The target is a site-specific integrase from Nocardiopsis, possibly a single domain of it.

Target sequence: MVWTPGRVERWEKGGTVPGEVMVWTPEQTRTFLEHSRKYVWLYPLFHLIAVKGLRRGEAVGLPWAHTRLTDAEADIRTQVVQLSWTTLTSTPKSEAGQRTITLDADTVKVLRGWKKFQNQARLKAGPEWVDSGLVFTRQNGEGWWPSHVSDWFARVARAAGLPPITLHGLRHGAASMALAAGTDVKVVSVELGHSTAHFTQDTYQTVFPDVAKAAAEATAALLCGAAAPAGSGGVVPMR

Starting nanobody, numbered sequentially: QVQLVESGGGLVQPGRSLRLSCAASGYSFRLADVAWYRQAPGKQRELVASIWAALPDDYADSVKGRFTISRDNGKNTVYLQMNSLKPEDTAVYYCNVEGKDYWGQGTQVTVSS

The predicted pose of the binder on its target:
Amino acid sequence: MVWTPGRVERWEKGGTVPGEVMVWTPEQTRTFLEHSRKYVWLYPLFHLIAVKGLRRGEAVGLPWAHTRLTDAEADIRTQVVQLSWTTLTSTPKSEAGQRTITLDADTVKVLRGWKKFQNQARLKAGPEWVDSGLVFTRQNGEGWWPSHVSDWFARVARAAGLPPITLHGLRHGAASMALAAGTDVKVVSVELGHSTAHFTQDTYQTVFPDVAKAAAEATAALLCGAAAPAGSGGVVPMR
Amino acid sequence: QVQLVESGGGLVQPGRSLRLSCAASGYSFRLADVAWYRQAPGKQRELVASIWAALPDDYADSVKGRFTISRDNGKNTVYLQMNSLKPEDTAVYYCNVEGKDYWGQGTQVTVSS
């Protein structure tokens, strides 16, 4: 369910939060990412989830050894599960969710800048650095606890004046934006590990009705152009 | 062996102040993330304040503007300055290293007339 202007207004006046999984619009997501940039140690993690739709535990557990910035790829093979002190139902490591994702040029740039920053912090920390091998670390080199990432996500979103969503909602937003940009539903499902496809259709129609229609028309035109002259309904052989 | 020792609790009247201390041994607070939690009788433990090495200090809405978290790395100690205390602040206060199972035994704070 999307935070439409009407739903935002009701939330601002009465604090109403729908019971459904809520999703930000692209503008709200952009606002979040701009505000999150000053949280240097978490911004690249939030960026990756917002753009590629990783699960919280997958992002927290992503090692540099599985991240190939030169090839613009990352292997999603493991996730961090938080246990103990809370009554969380543990989720076993999902073998069905193992996949390789493609990184866009902007995300590669973000991760390269982050890697440089992290290396400088490692040198400054010296012997106190914990060499976790993880992409996303705290200042001492240890990975984030998943619950802390969610807590800070909520705090940053609130500081940005945004209506509440979860990191799961941020991931659904990534799926919806990929569909709006013309990515095949099946490709989106594979890159997200098959968990979001059912939800995405209603969100996609709500947020991007004109973009979805334009993408459908562009697809039809491409097929007609490949088989026929532009603007024709007939099929004409190439050469 | 990691030990966290809370101190500075006590019985005070509403509107007064207390300063809690959490001293660590066997673990360095320099690059650590440390939080104060509290638990009142019959209630769940709740976050009060956290000091992060790489993120802003964070406060529960109920204490924002009244409580201040700080650290002294020379003494390997984290503090919670509690001003304008209210009866609702009555609880056992615990410090914790965020992301680890390192807890102290707690210190009792009682705000009563």
């Amino acid at each position: 369910m999307v935070w439409t202007p009407g739903r935002v207004e009701r939330w601002e006046k009465g604090g109403t939060v729908p019971g459904e999984v809520m999703v930000w619009t692209p503008e709200q997501t952009r606002t979040f990412l701009e505000h999150s940039r000053k949280y240097v140690w978490l911004y690249p993690l939030f960026h990756l989830i917002a753009v590629k739709g990783l699960r919280r535990g997958e992002a927290v557990g992503l090692p540099w050894a599985h991240t190939r910035l030169t090839d613009a790829e990352a292997d999603i093979r493991t996730q961090v599960v938080q246990l103990s002190w809370t009554t969380l139902t543990s989720t076993p490591k999902s073998e069905a969710g193992q996949r390789t994702i493609t990184l866009d040029a902007d995300t590669v740039k973000v991760l390269r800048g982050w890697k440089k920053f992290q290396n400088q912090a490692r040198l400054k920390a010296g012997p106190e650095w914990v060499d976790s091998g993880l992409v996303f670390t705290r200042q001492n080199g240890e990975g984030w606890w998943p619950s802390h990432v969610s807590d800070w996500f909520a705090r940053v979103a609130r500081a940005a004046g945004l209506p509440p969503i979860t990191l799961h909602g941020l991931r659904h937003g990534a799926a919806s934006m990929a569909l709006a940009a013309g990515t095949d539903v099946k490709v989106v499902s594979v890159e997200l590990g098959h968990s979001t496809a059912h939800f995405t259709q209603d969100t996609y129609q709500t947020v991007f009705p004109d973009v979805a229609k334009a993408a459908a028309e562009a697809t039809a035109a491409l097929l007609c152009g490949a088989a026929a002259p532009a603007g024709s309904g007939g099929v004409v052989p190439m050469r | 062996q990691v030990q966290l020792v809370e101190s500075g609790g006590g019985l005070v009247q509403p509107g007064r102040s207390l300063r809690l201390s959490c001293a660590a041994s066997g673990y360095s607070f320099r690059l650590a993330d440390v939080a104060w939690y509290r638990q009142a009788p019959g209630k769940q433990r709740e976050l009060v304040a956290s000091i992060w090495a790489a993120l802003p200090d964070d406060y529960a809405d109920s204490v924002k503007g009244r409580f201040t978290i700080s650290r002294d790395n020379g003494k390997n100690t984290v503090y919670l300055q509690m001003n304008s205390l209210k009866p609702e602040d009555t609880a056992v206060y615990y410090c914790n290293v965020e992301g680890k199972d390192y807890w102290g035994q707690g210190t009792q704070v009682t705000v009563s007339s």

All structures and outcomes here are computed, and none has been checked by measurement.

## Trial 1

Q: The binder's P56, in CDR2, packs against target Y39 and W152. Its E98, in CDR3, hydrogen-bonds to target R138 and H148. What do P56→N and E98→Y do?

A: They are expected to hurt and are dropped. N56 only grazes the aromatic pair, and Y98 rests on H148 without either hydrogen bond. Either loss could be responsible.

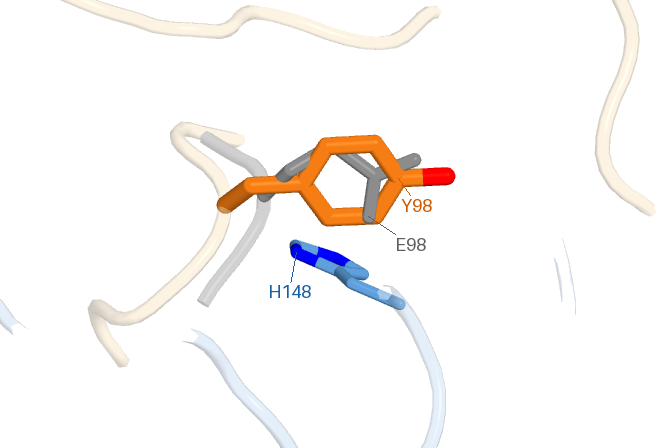
E98→Y beside target H148, with the old side chain gray, the new one orange and the target blue. Each close-up shows one of several predicted models, with close polar atoms joined by dashes; the discussion ignores those that don't recur across predictions.

## Trial 2

Q: What if E98→Y comes instead with A54→D, at a CDR2 alanine lying against target W41?

A: This pair is expected to hurt badly and is discarded. No reliable binding pose emerges, perhaps because burying a charge beside tryptophan is costly.

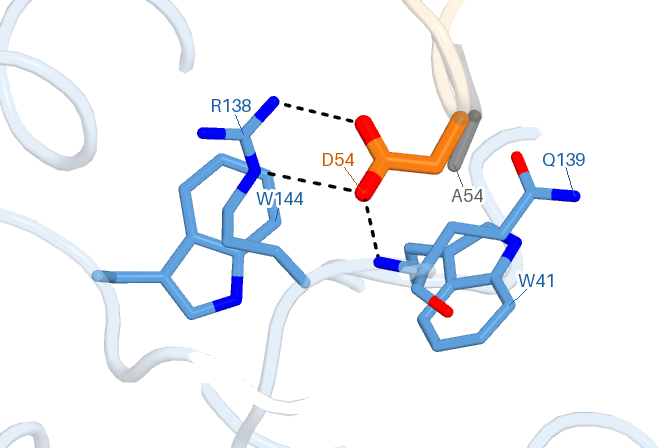
A54→D with target W41, R138, Q139 and W144.

## Trial 3

Q: In CDR1, L31 touches target A125 and N140, while CDR3's D101 skims target W85. How do L31→F and D101→E fare?

A: They are expected to hurt, so the starting design stays. F31 additionally reaches target E128 and Q139, and E101 settles against W85. These added contacts do not explain the decline.

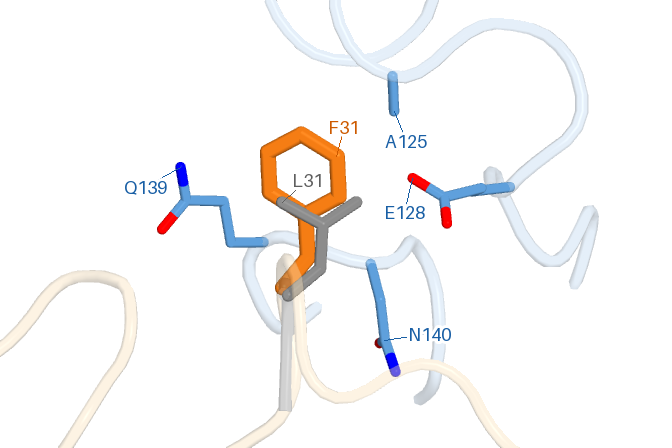
L31→F with target A125, E128, Q139 and N140.

## Trial 4

Q: Suppose L31→F is paired with D58→Y, replacing a CDR2 aspartate that forms a salt bridge with target R155. What follows?

A: The swaps are expected to help, and both enter the running best. F31 makes the same contacts as in trial 3. Y58 packs against R155 without the salt bridge, while framework D61 gains one with target R158. An aromatic face may suit arginine's flat tip, though neither swap is tested alone.

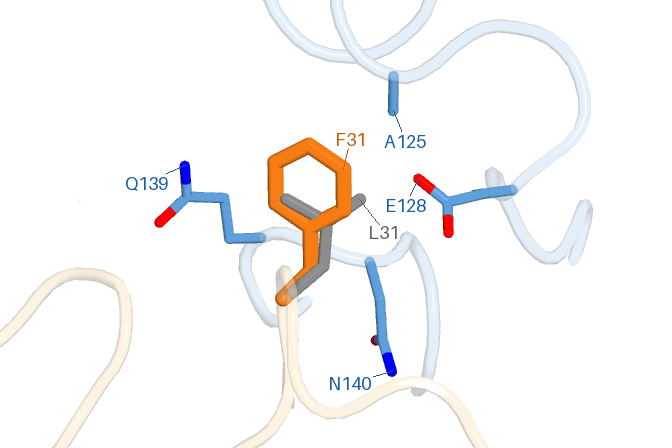
L31→F amid target A125, E128, Q139 and N140.

## Trial 5

Q: CDR1's R30 pairs with target E128, CDR2's W52 contacts target W144, H148 and W152, and P56 meets Y39 and W152. What comes of R30→I, W52→Q and P56→L?

A: The trio is expected to hurt severely and is rejected. The model cannot place the binder confidently. Losing a charge pair, a broad ring and proline's rigidity together may be too much.

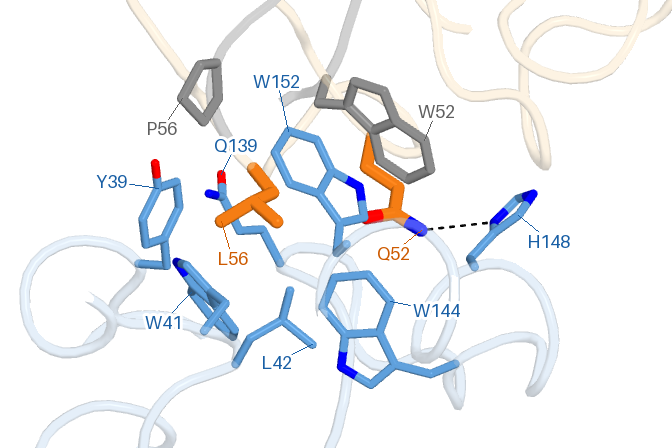
W52→Q and P56→L near target Y39, W144, H148 and W152.

## Trial 6

Q: In CDR2, A53 touches target Q139, and A54 touches W41 and Q139. What about A53→V with A54→G?

A: Little change is expected, and the running best stands. V53 stays on Q139, while G54 nearly loses contact. R30 gains a hydrogen bond to target K124's backbone, but W52 leaves W144 and E98 loses its bond to R138. Gains and losses may cancel.

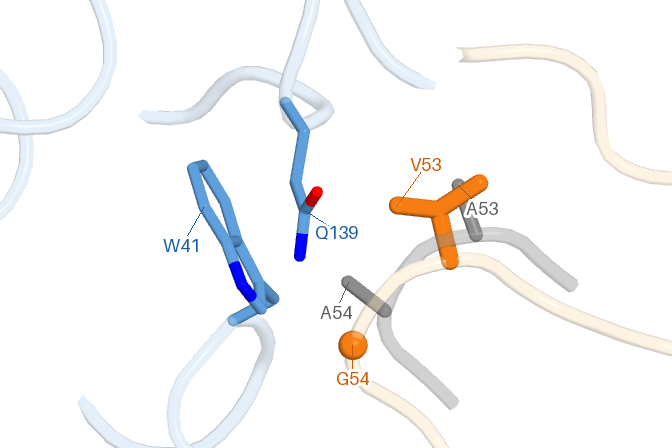
A53→V and A54→G beside target W41 and Q139.

## Trial 7

Q: CDR2's L55 nestles among target Y39, L42, W144 and W152, with P56 alongside. How does the site take L55→W and P56→L?

A: These swaps are expected to hurt greatly, and neither is kept. No dependable pose remains. Tryptophan may overfill the hydrophobic patch, and removing proline may loosen the loop.

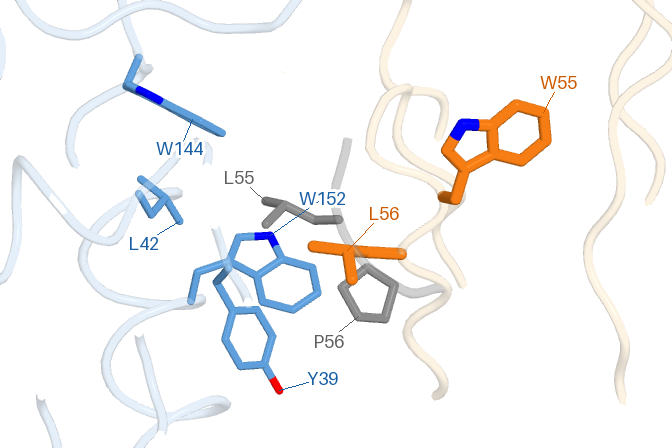
L55→W and P56→L, laid onto the earlier design's pose, with target Y39, L42, W144 and W152.

## Trial 8

Q: At the same two positions, what do L55→V and P56→Y bring?

A: They too are expected to hurt badly and are set aside. The binder's placement is again uncertain. Valine may fall short of the patch, or the loss of proline, shared with trial 7, may be the cause.

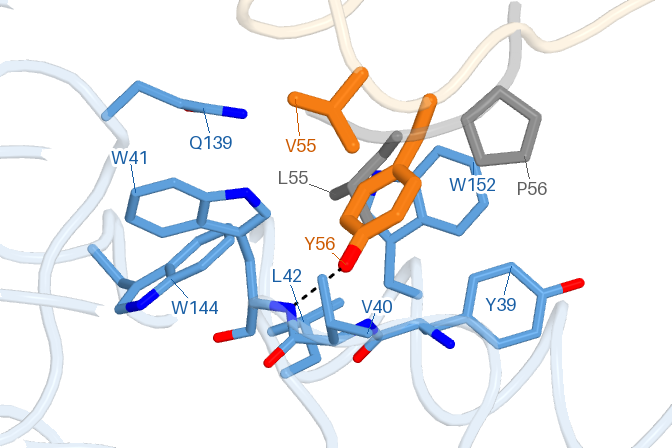
L55→V and P56→Y near target Y39, W41, L42, W144 and W152.

## Trial 9

Q: The binder's F31 spans target A125, E128, Q139 and N140, and its A54 adjoins W41 and Q139. What happens with F31→I and A54→L?

A: Both are dropped, as the pair is expected to hurt heavily. No convincing complex forms. Together with trials 2 and 6, this suggests little room at position 54, although I31 could contribute.

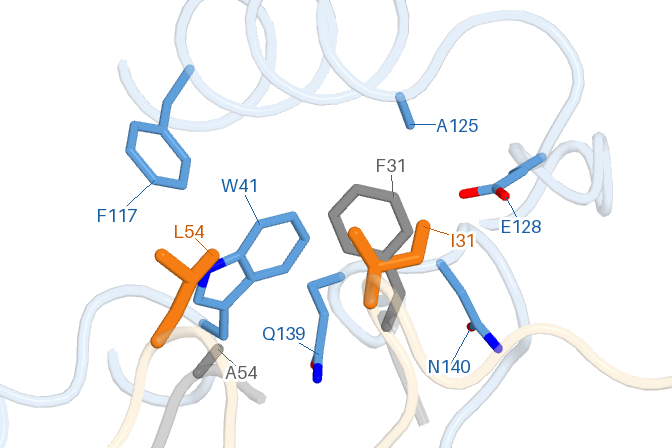
F31→I and A54→L with target W41, A125, E128, Q139 and N140.

## Trial 10

Q: A53 rests on target Q139, and E98 bonds to target R138 and H148. What is the effect of A53→V with E98→L?

A: The pair is expected to help and joins the running best. V53 still touches Q139. L98 packs on H148 without hydrogen-bonding to it and keeps the backbone bond to R138, while binder G99 gains a backbone bond to target W145. Leucine may fit here without unsettling CDR3, though valine could share the credit.

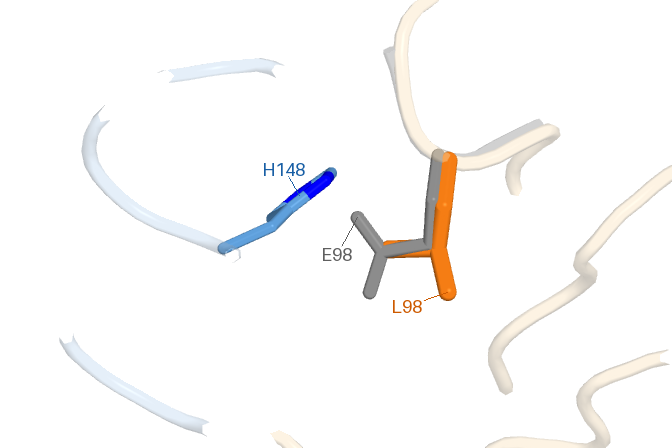
E98→L beside target H148.

## Trial 11

Q: CDR1's S28 now just brushes target E128, A54 touches W41, and CDR3's G99 bonds through its backbone to W145. What results from S28→R, A54→G and G99→R?

A: Together they are expected to help, and all are carried forward. R28 forms a salt bridge with E128. R99 forms another with target E142 and lies against R138, W144 and W145. G54 hardly reaches W41, and V53 gains a backbone bond to R138. The additions probably outweigh repulsion between R99 and R138, plus the contacts F31 loses with N140 and L55 with W144.

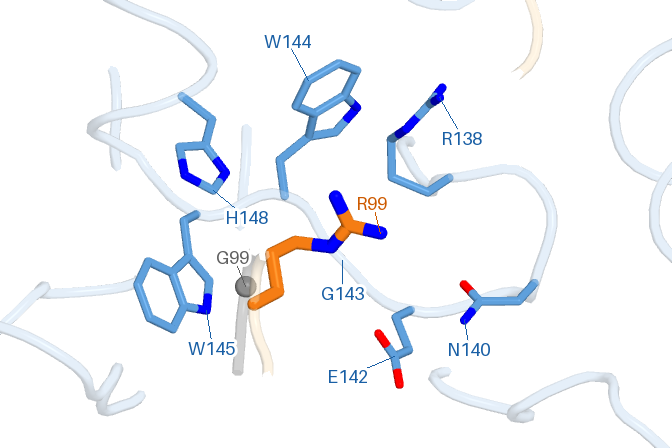
G99→R among target R138, E142, W144 and W145.

## Trial 12

Q: F31 packs against target A125, E128 and Q139, also bonding to Q139 through its backbone. W52 meets H148 and W152, and P56 meets Y39 and W152. How do F31→P, W52→F and P56→G turn out?

A: They are expected to hurt sharply and are not adopted. The binder shifts: P31 contacts E128 and N140, F52 trades W152 for W85 and W145, and G56 holds nothing steadily. L55 leaves Y39 and L42, suggesting that CDR2 has lost its hydrophobic anchor.

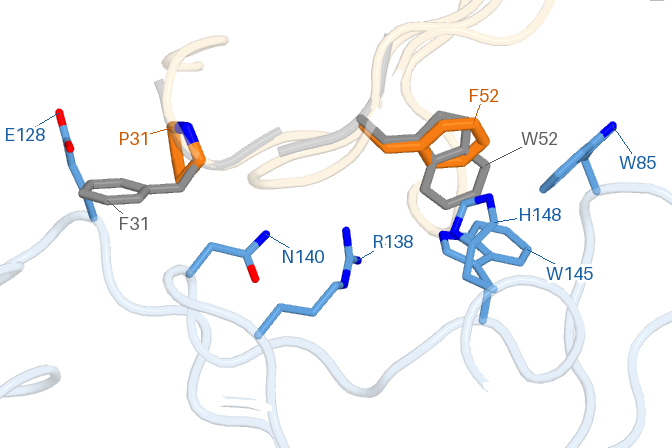
F31→P and W52→F, with the old binder laid onto the new pose, near target W85, E128, N140, W145 and H148.

## Trial 13

Q: F31 lies on target A125, E128 and Q139, and L55 on Y39, W41, L42 and W152. What do F31→L and L55→G do?

A: The pair is expected to hurt considerably, so the running best is unchanged. The pose moves, L31 exchanges E128 for N140, and G55 scarcely touches the target. W52 leaves W152, and P56 leaves Y39. Since the starting design holds its pose with L31, emptying position 55 is the likelier cause.

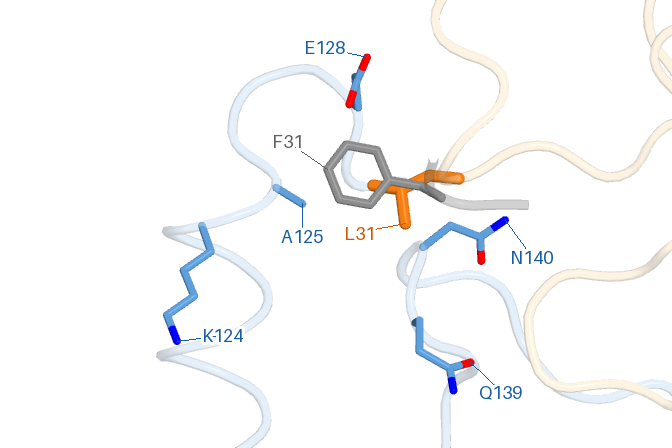
F31→L with target K124, A125, E128, Q139 and N140.

## Trial 14

Q: W52 packs against target H148 and W152, while V53 touches Q139 and bonds through its backbone to R138. What follows from W52→T and V53→G?

A: They are expected to hurt markedly and are discarded. T52 contacts W144 and W152 but not H148, which L98 also loses. G53 gives up the R138 bond, and binder F31 and D33 lose their bonds to Q139. A new salt bridge from R99 to target D151 apparently cannot offset the thinner packing.

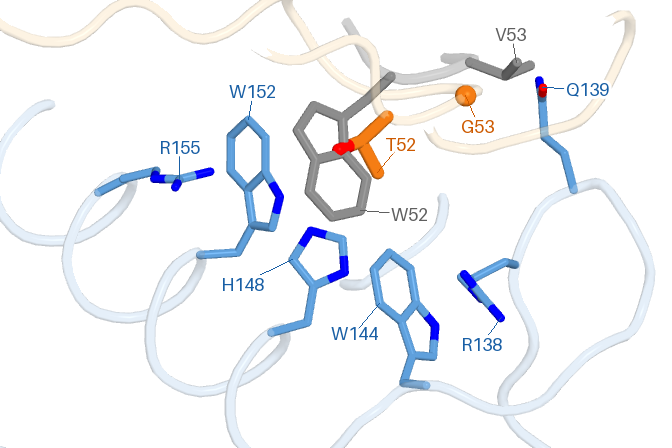
W52→T and V53→G near target R138, Q139, W144, H148 and W152.

## Trial 15

Q: V53 contacts target R138 and Q139, L98 contacts H148, and R99 contacts R138, E142, W144 and W145. How do V53→N, L98→Y and R99→K fare?

A: This set is expected to hurt substantially and is left behind. N53 and Y98 keep their predecessors' partners. K99 retains E142 and W145 and bonds to target G143's backbone, but leaves R138 and W144. Binder K100 loses its salt bridge with E142, and F31 and D33 their bonds to Q139. Lysine may cover this surface less well, but Y98, present in two earlier setbacks, is also suspect.

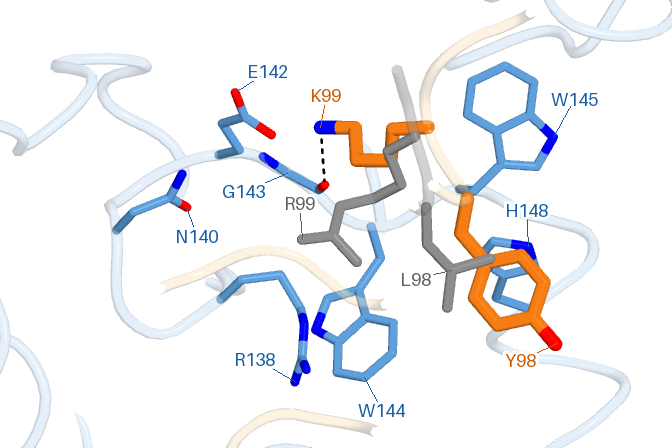
R99→K and L98→Y near target R138, E142, G143, W144, W145 and H148.

## What the target wants

The best design comes from trial 11 and carries S28→R, L31→F, A53→V, A54→G, D58→Y, E98→L and G99→R. It is predicted to bind far better than the start, with a confidently modelled interface.

Final sequence: QVQLVESGGGLVQPGRSLRLSCAASGYRFRFADVAWYRQAPGKQRELVASIWVGLPDYYADSVKGRFTISRDNGKNTVYLQMNSLKPEDTAVYYCNVLRKDYWGQGTQVTVSS

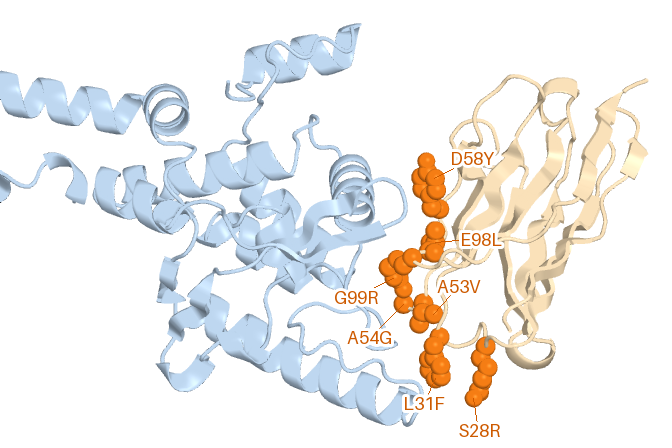
The final complex, with the target pale blue, the binder pale orange and side chains differing from the start as orange spheres.

The predictions favor a hydrophobic CDR2 core, with W52 against target H148 and W152, L55 in the Y39, W41, L42 and W152 patch, and P56 beside it. Around that core, they favor valine at 53, glycine or alanine at 54, phenylalanine at 31 against target A125, E128 and Q139, tyrosine at 58 against R155, and leucine at 98 against H148.

Complementary charges complete the modelled interface: binder R28 pairs with target E128, R99 and K100 with E142, D33 with R138, and D61 with R158.

The predictions argue against replacing W52, L55 or P56, putting a larger or charged side chain at 54, or placing tyrosine at 98. Because every trial combines swaps, each preference for a single position remains an inference.